Substitutions in a minibinder against a DUF86 domain-containing protein

The starting design was an 85-residue minibinder that laid two helices across a mostly helical surface of its target, a DUF86 domain-containing protein from Bacillota.

Target sequence: MVDKQKIQAKVHSLKVSLARLQELKKLEPEEFLTKFANFDSAKYNLIVAVEAMIDICNHIISRQNLEIPATSSDSIKILTKNGILPSEYQNTFIAMVKFRNKAVHLYFEIKDEEVYQILQENLGDFDLFIEAILHYIG

Starting binder sequence: DEYDVLKDALKLLKMILKQLEKAYEEIKNGKPSKIAKNIPSIIKYLKVGKKEFAPEPDNSEVIKEIKEILKKLLEIAKKIKKALQ

Modelled complex:
């Protein structure tokens, strides 16, 4: 049985990071790309938001005694296979995990323009994940 | 708010410092380091940050910490560059 209060706390933390990302999304490209603090804040909040996603996945896997994942991407696949995450968004969630892994280990290979594009195009992907999790825990 | 953005940036800079310290120890011990190819880009990035914060007054603890950590980061990045030569 999953700990709903723990999942809800992680969802809240994700929403806090997402709210900051939504504020940064409002910046014009020149303002975002020319201010060090705006770029770094966005990158930091993307990392911690995806970490919250991974933590939620691993909690569910452990509490439901599902297959042991070898990687964080495997955690997404396991929850999709078990009908907890929608299969049509599996590749989207895996891409988010791969971005976070790149950001943590290869930080210097992530371009400011790539981060800006994620803010403009992909913040809704976090909402899709949250909706699936909240539906699962009822 | 602007204070929260600065605190987030400081947290990221602390993460980078940890990565550079680990890379420096690996290089000192003759081990390969993934950071080696990126050192010129890292130094360029840190110089941009240092230039951006240089005119900011030190009237905020967060700005003072950002200036200090950028100085530390630049120092270790230059040590890594020298060690790779």
């Amino acid at each position: 049985m999953v700990d709903k209060q723990k999942i809800q706390a992680k969802v809240h933390s994700l929403k806090v990071s997402l709210a900051r990302l939504q504020e940064l999304k409002k910046l014009e490209p020149e303002e975002f790309l020319t201010k060090f603090a705006n770029f770094d804040s966005a990158k930091y909040n993307l990392i911690v938001a995806v970490e919250a996603m991974i933590d939620i996945c691993n909690h569910i896997i452990s509490r439901q005694n599902l297959e042991i994942p070898a990687t964080s991407s495997d955690s997404i696949k396991i929850l999709t296979k078990n009908g907890i995450l929608p299969s049509e968004y599996q590749n989207t969630f895996i891409a988010m995990v791969k971005f976070r892994n790149k950001a943590v280990h290869l930080y210097f290979e992530i371009k400011d323009e790539e981060v800006y594009q994620i803010l403009q195009e992909n913040l809704g992907d976090f909402d899709l994940f949250i909706e699936a999790i909240l539906h699962y825990i009822g | 708010d602007e204070y929260d953005v600065l605190k987030d940036a400081l947290k990221l800079l602390k993460m980078i410092l940890k990565q550079l310290e680990k890379a420096y120890e690996e290089i000192k011990n003759g081990k390969p380091s993934k950071i080696a190819k990126n050192i010129p880009s890292i130094i360029k990035y840190l110089k941009v940050g240092k230039k951006e914060f240089a005119p900011e007054p030190d009237n905020s603890e967060v700005i003072k910490e950002i200036k200090e950590i950028l100085k530390k980061l630049l120092e270790i990045a230059k040590k890594i560059k020298k060690a790779l030569q």

All structures and binding outcomes described here came from computation, and none was measured.

On binder helix 1, Asp8 formed a salt bridge with target Arg20 and hydrogen bonds with Ser41 and Asn45. Along the same helix, Val5 rested on target Ala37 and Ser41, Leu12 and Met15 covered the region around target Lys43 and Tyr44, and Gln19 hydrogen-bonded to the backbone of target Val104. From helix 2, Ile42 met target Phe108, while Tyr45, Glu52 and Phe53 gathered around target Phe36. This design was the first template, meaning the best design so far, on which each trial was built and against which it was judged.

Trial 1. Binder leucine 12 was changed to isoleucine, and the predicted effect was negative. Leu12 had lain against target Asp40, Lys43 and Tyr107. Isoleucine branches closer to the backbone and may have fitted that space less well, but the variant could not be placed reliably on the target.

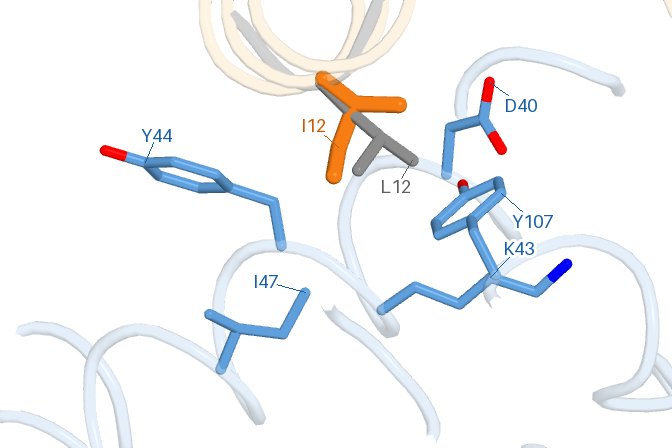
Binder leucine 12 (gray) to isoleucine (orange), with target Asp40, Lys43, Tyr44, Ile47 and Tyr107 in blue. Only one of the repeated predictions is pictured each time, with dashes for its possible hydrogen bonds; only those that persist from model to model count as bonds in the text.

Trial 2. Changing binder glutamate 52 to serine left predicted binding about the same. Glu52 had contacted target Lys35 and Phe36 and hydrogen-bonded to the Phe36 backbone, whereas serine only grazed Phe36. Those contacts apparently contributed little in this design, and the template was kept.

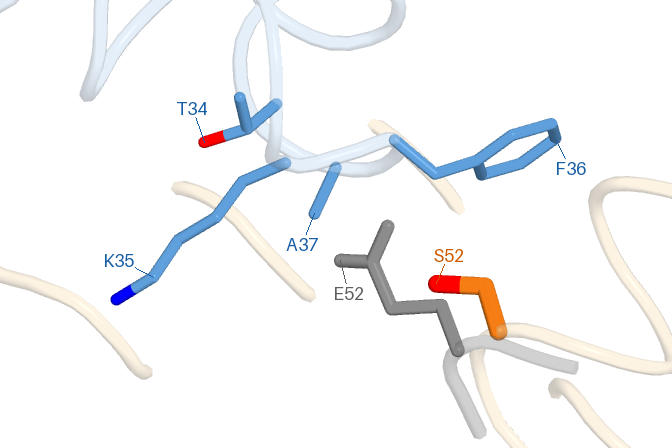
Binder glutamate 52 to serine, beside target Thr34, Lys35, Phe36 and Ala37.

Trial 3. Binder valine 5 to glutamate and leucine 12 to phenylalanine together gave a predicted loss. One substitution put a charge where valine had met target Ala37 and Ser41, and the other put a bulky ring in the middle of the interface. Either could have been responsible, and no dependable bound structure emerged.

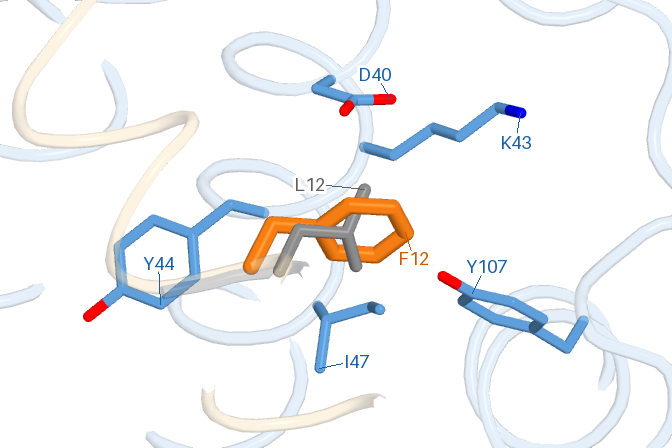
Binder leucine 12 to phenylalanine, among target Asp40, Lys43, Tyr44 and Tyr107.

Trial 4. With leucine 13 changed to valine and tyrosine 45 to leucine, the binder was predicted to bind worse. Both original residues had touched target Phe36, and Tyr45 had also hydrogen-bonded to target Asp40 and Tyr107. Smaller side chains and the missing hydroxyl plausibly weakened this patch, although the variant's placement was too uncertain to show it.

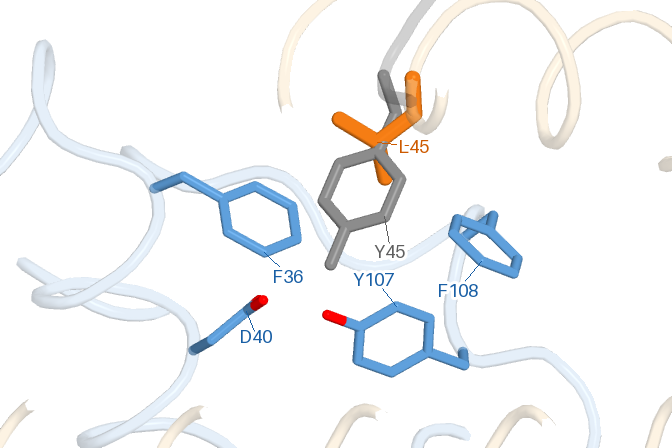
Binder tyrosine 45 to leucine, near target Phe36, Asp40, Tyr107 and Phe108.

Trial 5. Binder lysine 11 and tyrosine 45 were both changed to tryptophan, with a large predicted loss. Lys11 had lain along target Tyr44, and Tyr45 against target Phe36 and Tyr107. The big indole rings may have been hard to accommodate, but the complex was poorly defined and neither substitution could be singled out.

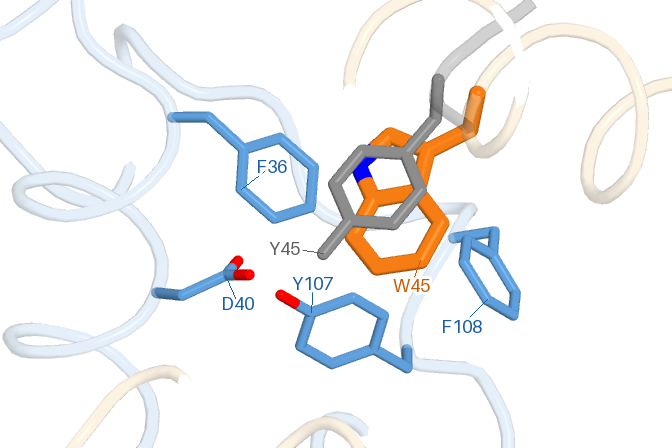
Binder tyrosine 45 to tryptophan, near target Phe36, Asp40, Tyr107 and Phe108.

Trial 6. Binder valine 5 to isoleucine had a positive predicted effect. Ile5 kept the contacts with target Ala37 and Ser41 and also reached Leu24, suggesting that its extra carbon filled nonpolar space that valine had left open. The backbone of binder Asp1 also gained a hydrogen bond to target Glu23. This variant replaced the starting design as the template.

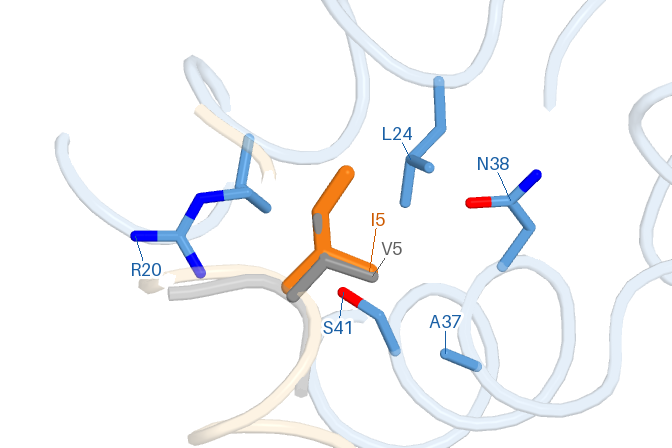
Binder valine 5 to isoleucine, with target Arg20, Leu24, Ala37 and Ser41.

Trial 7. Binder alanine 9 to serine, combined with asparagine 38 to leucine, produced a predicted gain. Ser9 stayed against target Ala37 and added a hydrogen bond to Asp40. Binder Asn38 had only skimmed target Glu109, whereas leucine settled against both Leu106 and Glu109. The polar bond, the hydrophobic contact or both may have helped, and both substitutions were carried forward.

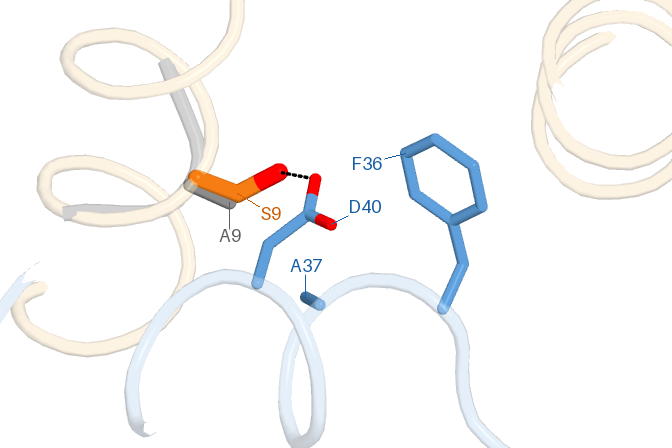
Binder alanine 9 to serine, beside target Phe36, Ala37 and Asp40.

Trial 8. After isoleucine 42 was changed to methionine, the binder was predicted to bind worse. Both side chains leaned on target Phe108, so the contacts did not explain the difference. Methionine's greater flexibility was one possible cost.

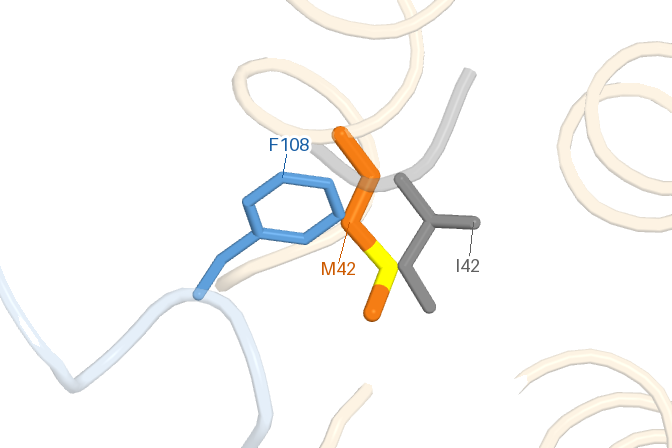
Binder isoleucine 42 to methionine, next to target Phe108.

Trial 9. Binder leucine 12 to isoleucine was tried on the current template, and the predicted effect was strongly negative. Ile12 still touched target Asp40 and Tyr107 but exchanged Lys43 for Tyr44, while binder Tyr45 gained contact with target Asp40. Since the two side chains are isomers, this result and trial 1 suggested that shape mattered here beyond size or hydrophobicity.

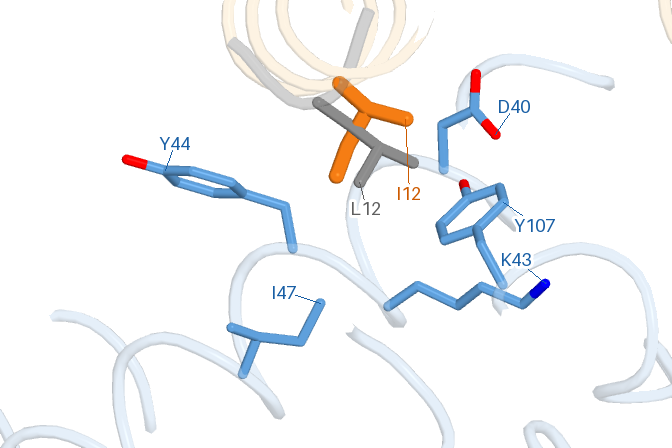
Binder leucine 12 to isoleucine, among target Asp40, Lys43, Tyr44 and Tyr107.

Trial 10. Binder glutamine 19 to tyrosine and leucine 38 to lysine were together predicted to be about neutral. Tyr19 lost the hydrogen bond to the target Val104 backbone and only brushed His105. Lys38 kept leucine's contacts with target Leu106 and Glu109, and binder Tyr45 came against target Asp40. Opposing effects could have cancelled, and neither substitution was retained.

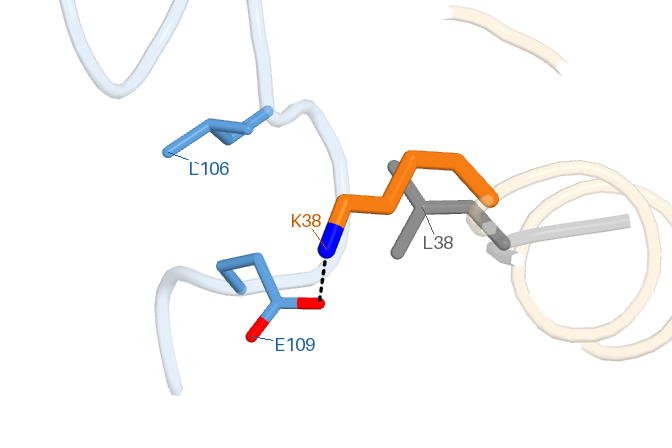
Binder leucine 38 to lysine, beside target Leu106 and Glu109.

Trial 11. With isoleucine 16 changed to glutamate and glutamate 52 to aspartate, the binder was predicted to bind better. Glu16 kept contact with target Tyr107, reached Phe108 and formed a salt bridge with Lys43, despite the like charge of Asp40 nearby. Asp52 preserved the contact and backbone hydrogen bond with target Phe36. Elsewhere, binder Gln19 gained hydrogen bonds to the backbone of target His105 and Tyr107, and binder Met15 moved from target Ile47 to Tyr107. The new polar contacts offered a plausible explanation, but neither substitution was tested alone. Both entered the template.

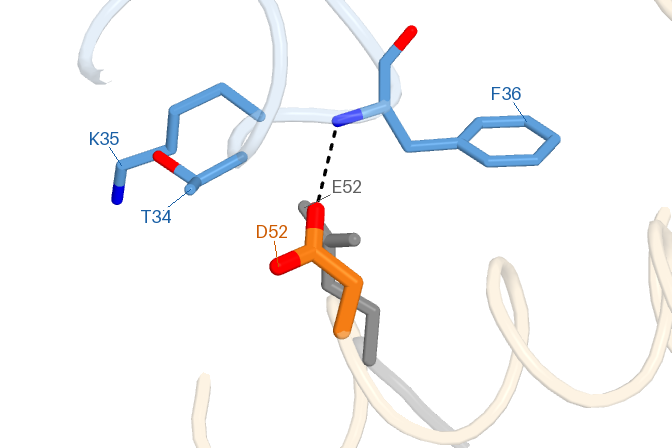
Binder glutamate 52 to aspartate, beside target Thr34, Lys35 and Phe36.

Trial 12. Binder glutamine 19 to glutamate brought a large predicted loss. Gln19 had hydrogen-bonded to the backbone of target Val104, His105 and Tyr107, whereas glutamate made only glancing contact with Val104 and His105. Binder Lys34 also lost its hold on target His105. An amide can donate hydrogen bonds to backbone carbonyls and a charged carboxylate cannot, which probably explained why so similar a shape fared poorly.

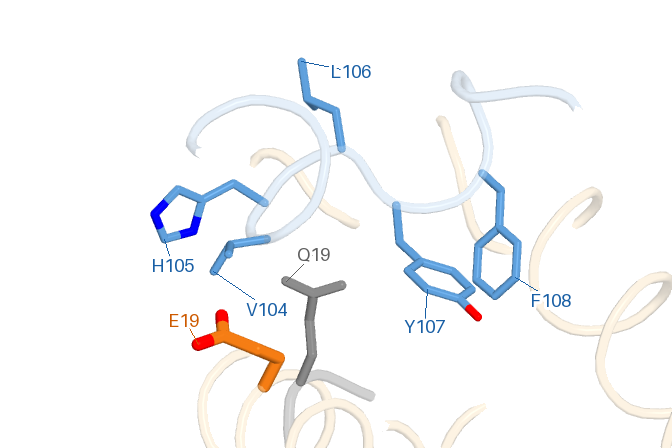
Binder glutamine 19 to glutamate, along target Val104 through Phe108.

Trial 13. Changing isoleucine 5 to alanine and isoleucine 35 to leucine gave a binder predicted to bind much worse. Ala5 no longer reached target Leu24 and scarcely met Ala37 and Ser41. Leu35, in a binder loop, kept contact with target Leu106, but binder Leu38 lost it. A gap at position 5 would agree with trial 6, though the loop substitution may have contributed.

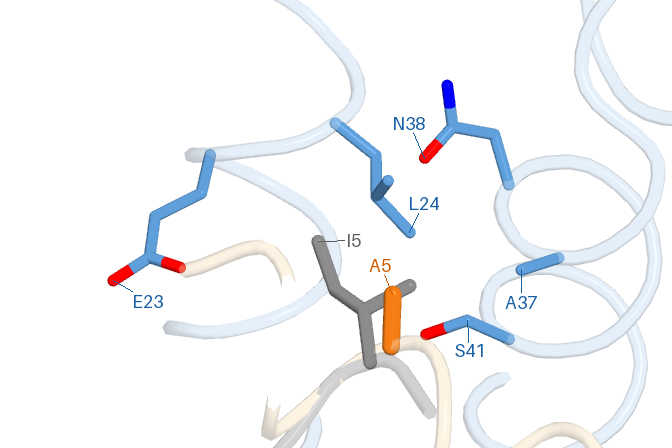
Binder isoleucine 5 to alanine, with target Leu24, Ala37, Asn38 and Ser41.

Trial 14. Binder glycine 49 became lysine and glutamate 56 became tyrosine, and the predicted effect was positive. Where glycine had hardly reached target Phe36, Lys49 lay against it and formed a salt bridge with Asp40. Tyr56 lightly touched target Lys35 and Ala37, while glutamate had made no lasting contact. Binder Val48 also gained contact with target Phe36, although binder Tyr45 lost its hydrogen bond to target Asp40. Lysine's long chain and charged tip seemed suited to this aromatic and acidic patch, but its share was not isolated. The pair was carried forward.

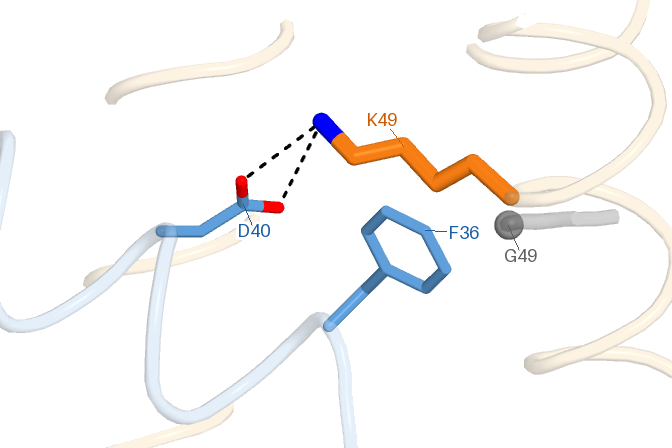
Binder glycine 49 to lysine, near target Phe36 and Asp40.

Trial 15. Binder lysine 11 to proline, together with glutamine 19 to glutamate, resulted in a predicted loss. Pro11 still touched target Tyr44, though proline tends to distort a helix. Glu19 again lacked glutamine's hydrogen bonds to the target backbone, and binder Asp4 lost its salt bridge with target Arg20. Given trial 12, glutamate could have been enough to cause the loss, leaving proline's effect unknown.

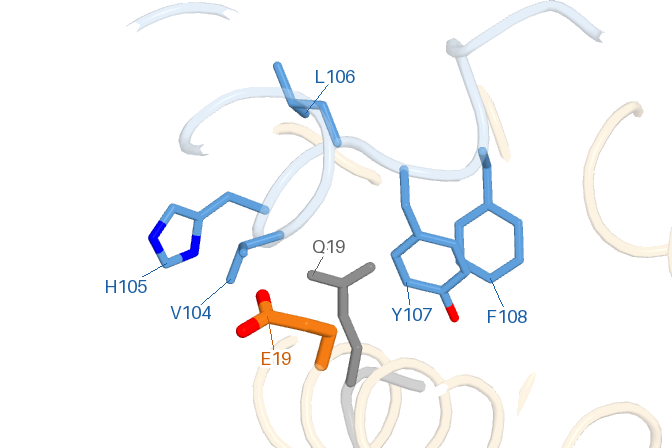
Binder glutamine 19 to glutamate, with target Val104, His105, Leu106 and Tyr107.

Trial 16. Binder aspartate 4 to leucine made no clear difference to predicted binding. Leucine stayed against target Arg20 without the salt bridge, and binder Asp1 lost its backbone hydrogen bond to target Glu23. This charge pair at the edge of the interface therefore appeared replaceable. The template kept Asp4.

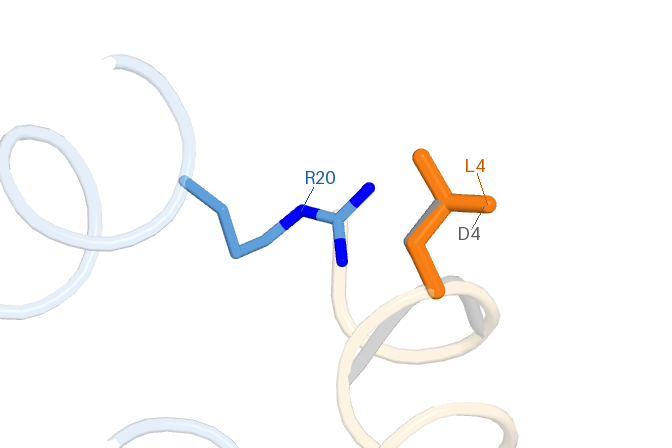
Binder aspartate 4 to leucine, next to target Arg20.

Trial 17. Binder isoleucine 42 to valine and phenylalanine 53 to tyrosine left predicted binding essentially unchanged. Val42 still met target Phe108. Tyr53 kept the ring contacts and added hydrogen bonds to target Asp40 and the Ala37 backbone, but binder Ser9 traded its bond with Asp40 for bonds to the target backbone. Polar contacts seemed to be rearranged without net benefit, and the template stood.

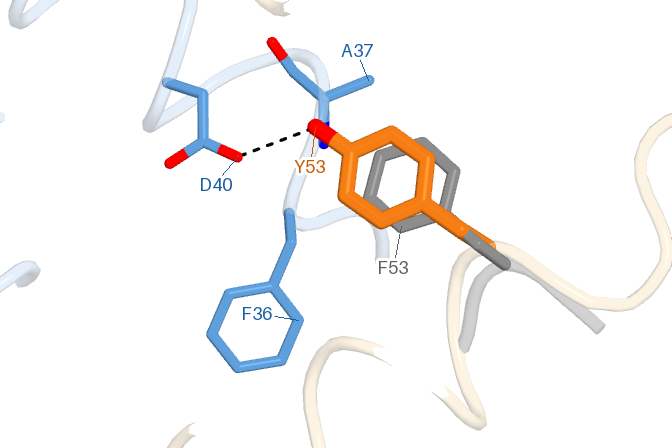
Binder phenylalanine 53 to tyrosine, near target Phe36, Ala37 and Asp40.

Trial 18. For binder aspartate 1 to serine with phenylalanine 53 to tyrosine, the predicted effect was about neutral. Position 1 bonded to target Glu23 through its backbone with either side chain. Tyr53 gained a hydrogen bond to the target Ala37 backbone but lost contact with Phe36, perhaps an even exchange. Neither substitution was kept.

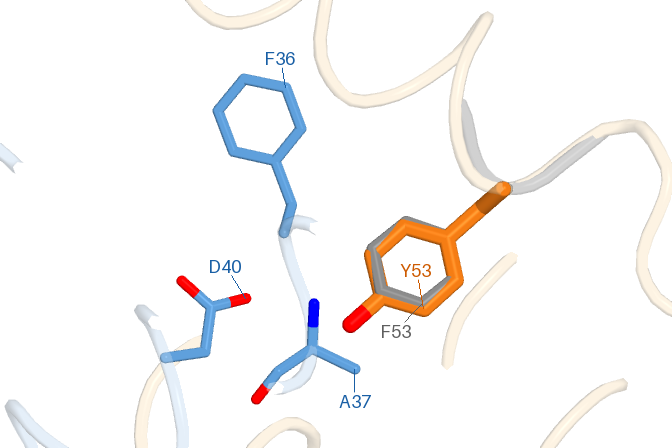
Binder phenylalanine 53 to tyrosine, shown with target Phe36, Ala37 and Asp40.

The best design overall came from trial 14 and carried the new residues Ile5, Ser9, Glu16, Leu38, Lys49, Asp52 and Tyr56. It was predicted to bind far better than the starting design, with a confidently modelled interface.

Final binder sequence: DEYDILKDSLKLLKMELKQLEKAYEEIKNGKPSKIAKLIPSIIKYLKVKKKDFAPYPDNSEVIKEIKEILKKLLEIAKKIKKALQ

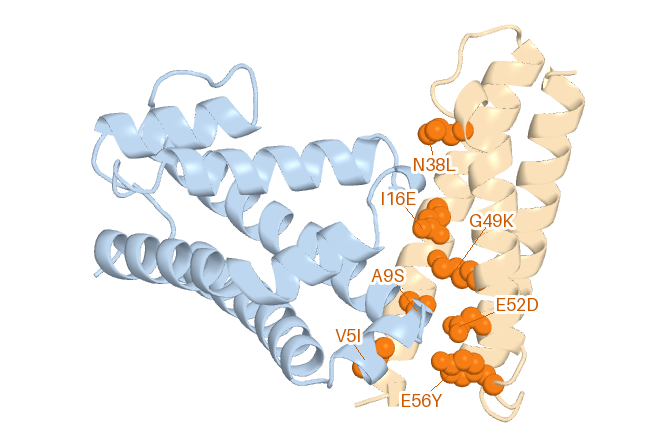
The final complex, with the target in pale blue, the binder in pale orange and side chains that differ from the start as orange spheres.

On binder helix 1, the predictions favor isoleucine at position 5 to reach target Leu24, leucine at 12 against target Asp40 and Lys43, and glutamine at 19 to bond with the target backbone from Val104 to Tyr107. Single substitutions support each of these choices. Binder Asp8 supplies polar contacts with target Arg20, Ser41 and Asn45, but was never varied.

On helix 2, the predictions favor covering target Phe108 with binder Ile42, and surrounding target Phe36 with binder Tyr45, Val48, Lys49, Asp52 and an aromatic ring at 53. They also favor polar partners for target Asp40 and Lys43, supplied by binder Ser9, Lys49 and at times Glu16, and a side chain at binder position 38 that reaches target Leu106, although that evidence comes from paired substitutions. Binder positions 1, 4 and 52 appear tolerant.

The predictions argue against isoleucine at binder position 12, glutamate at 19 and methionine at 42. Less certainly, because each came with a second substitution, they also disfavor alanine or glutamate at 5, phenylalanine at 12, and leucine or tryptophan at 45.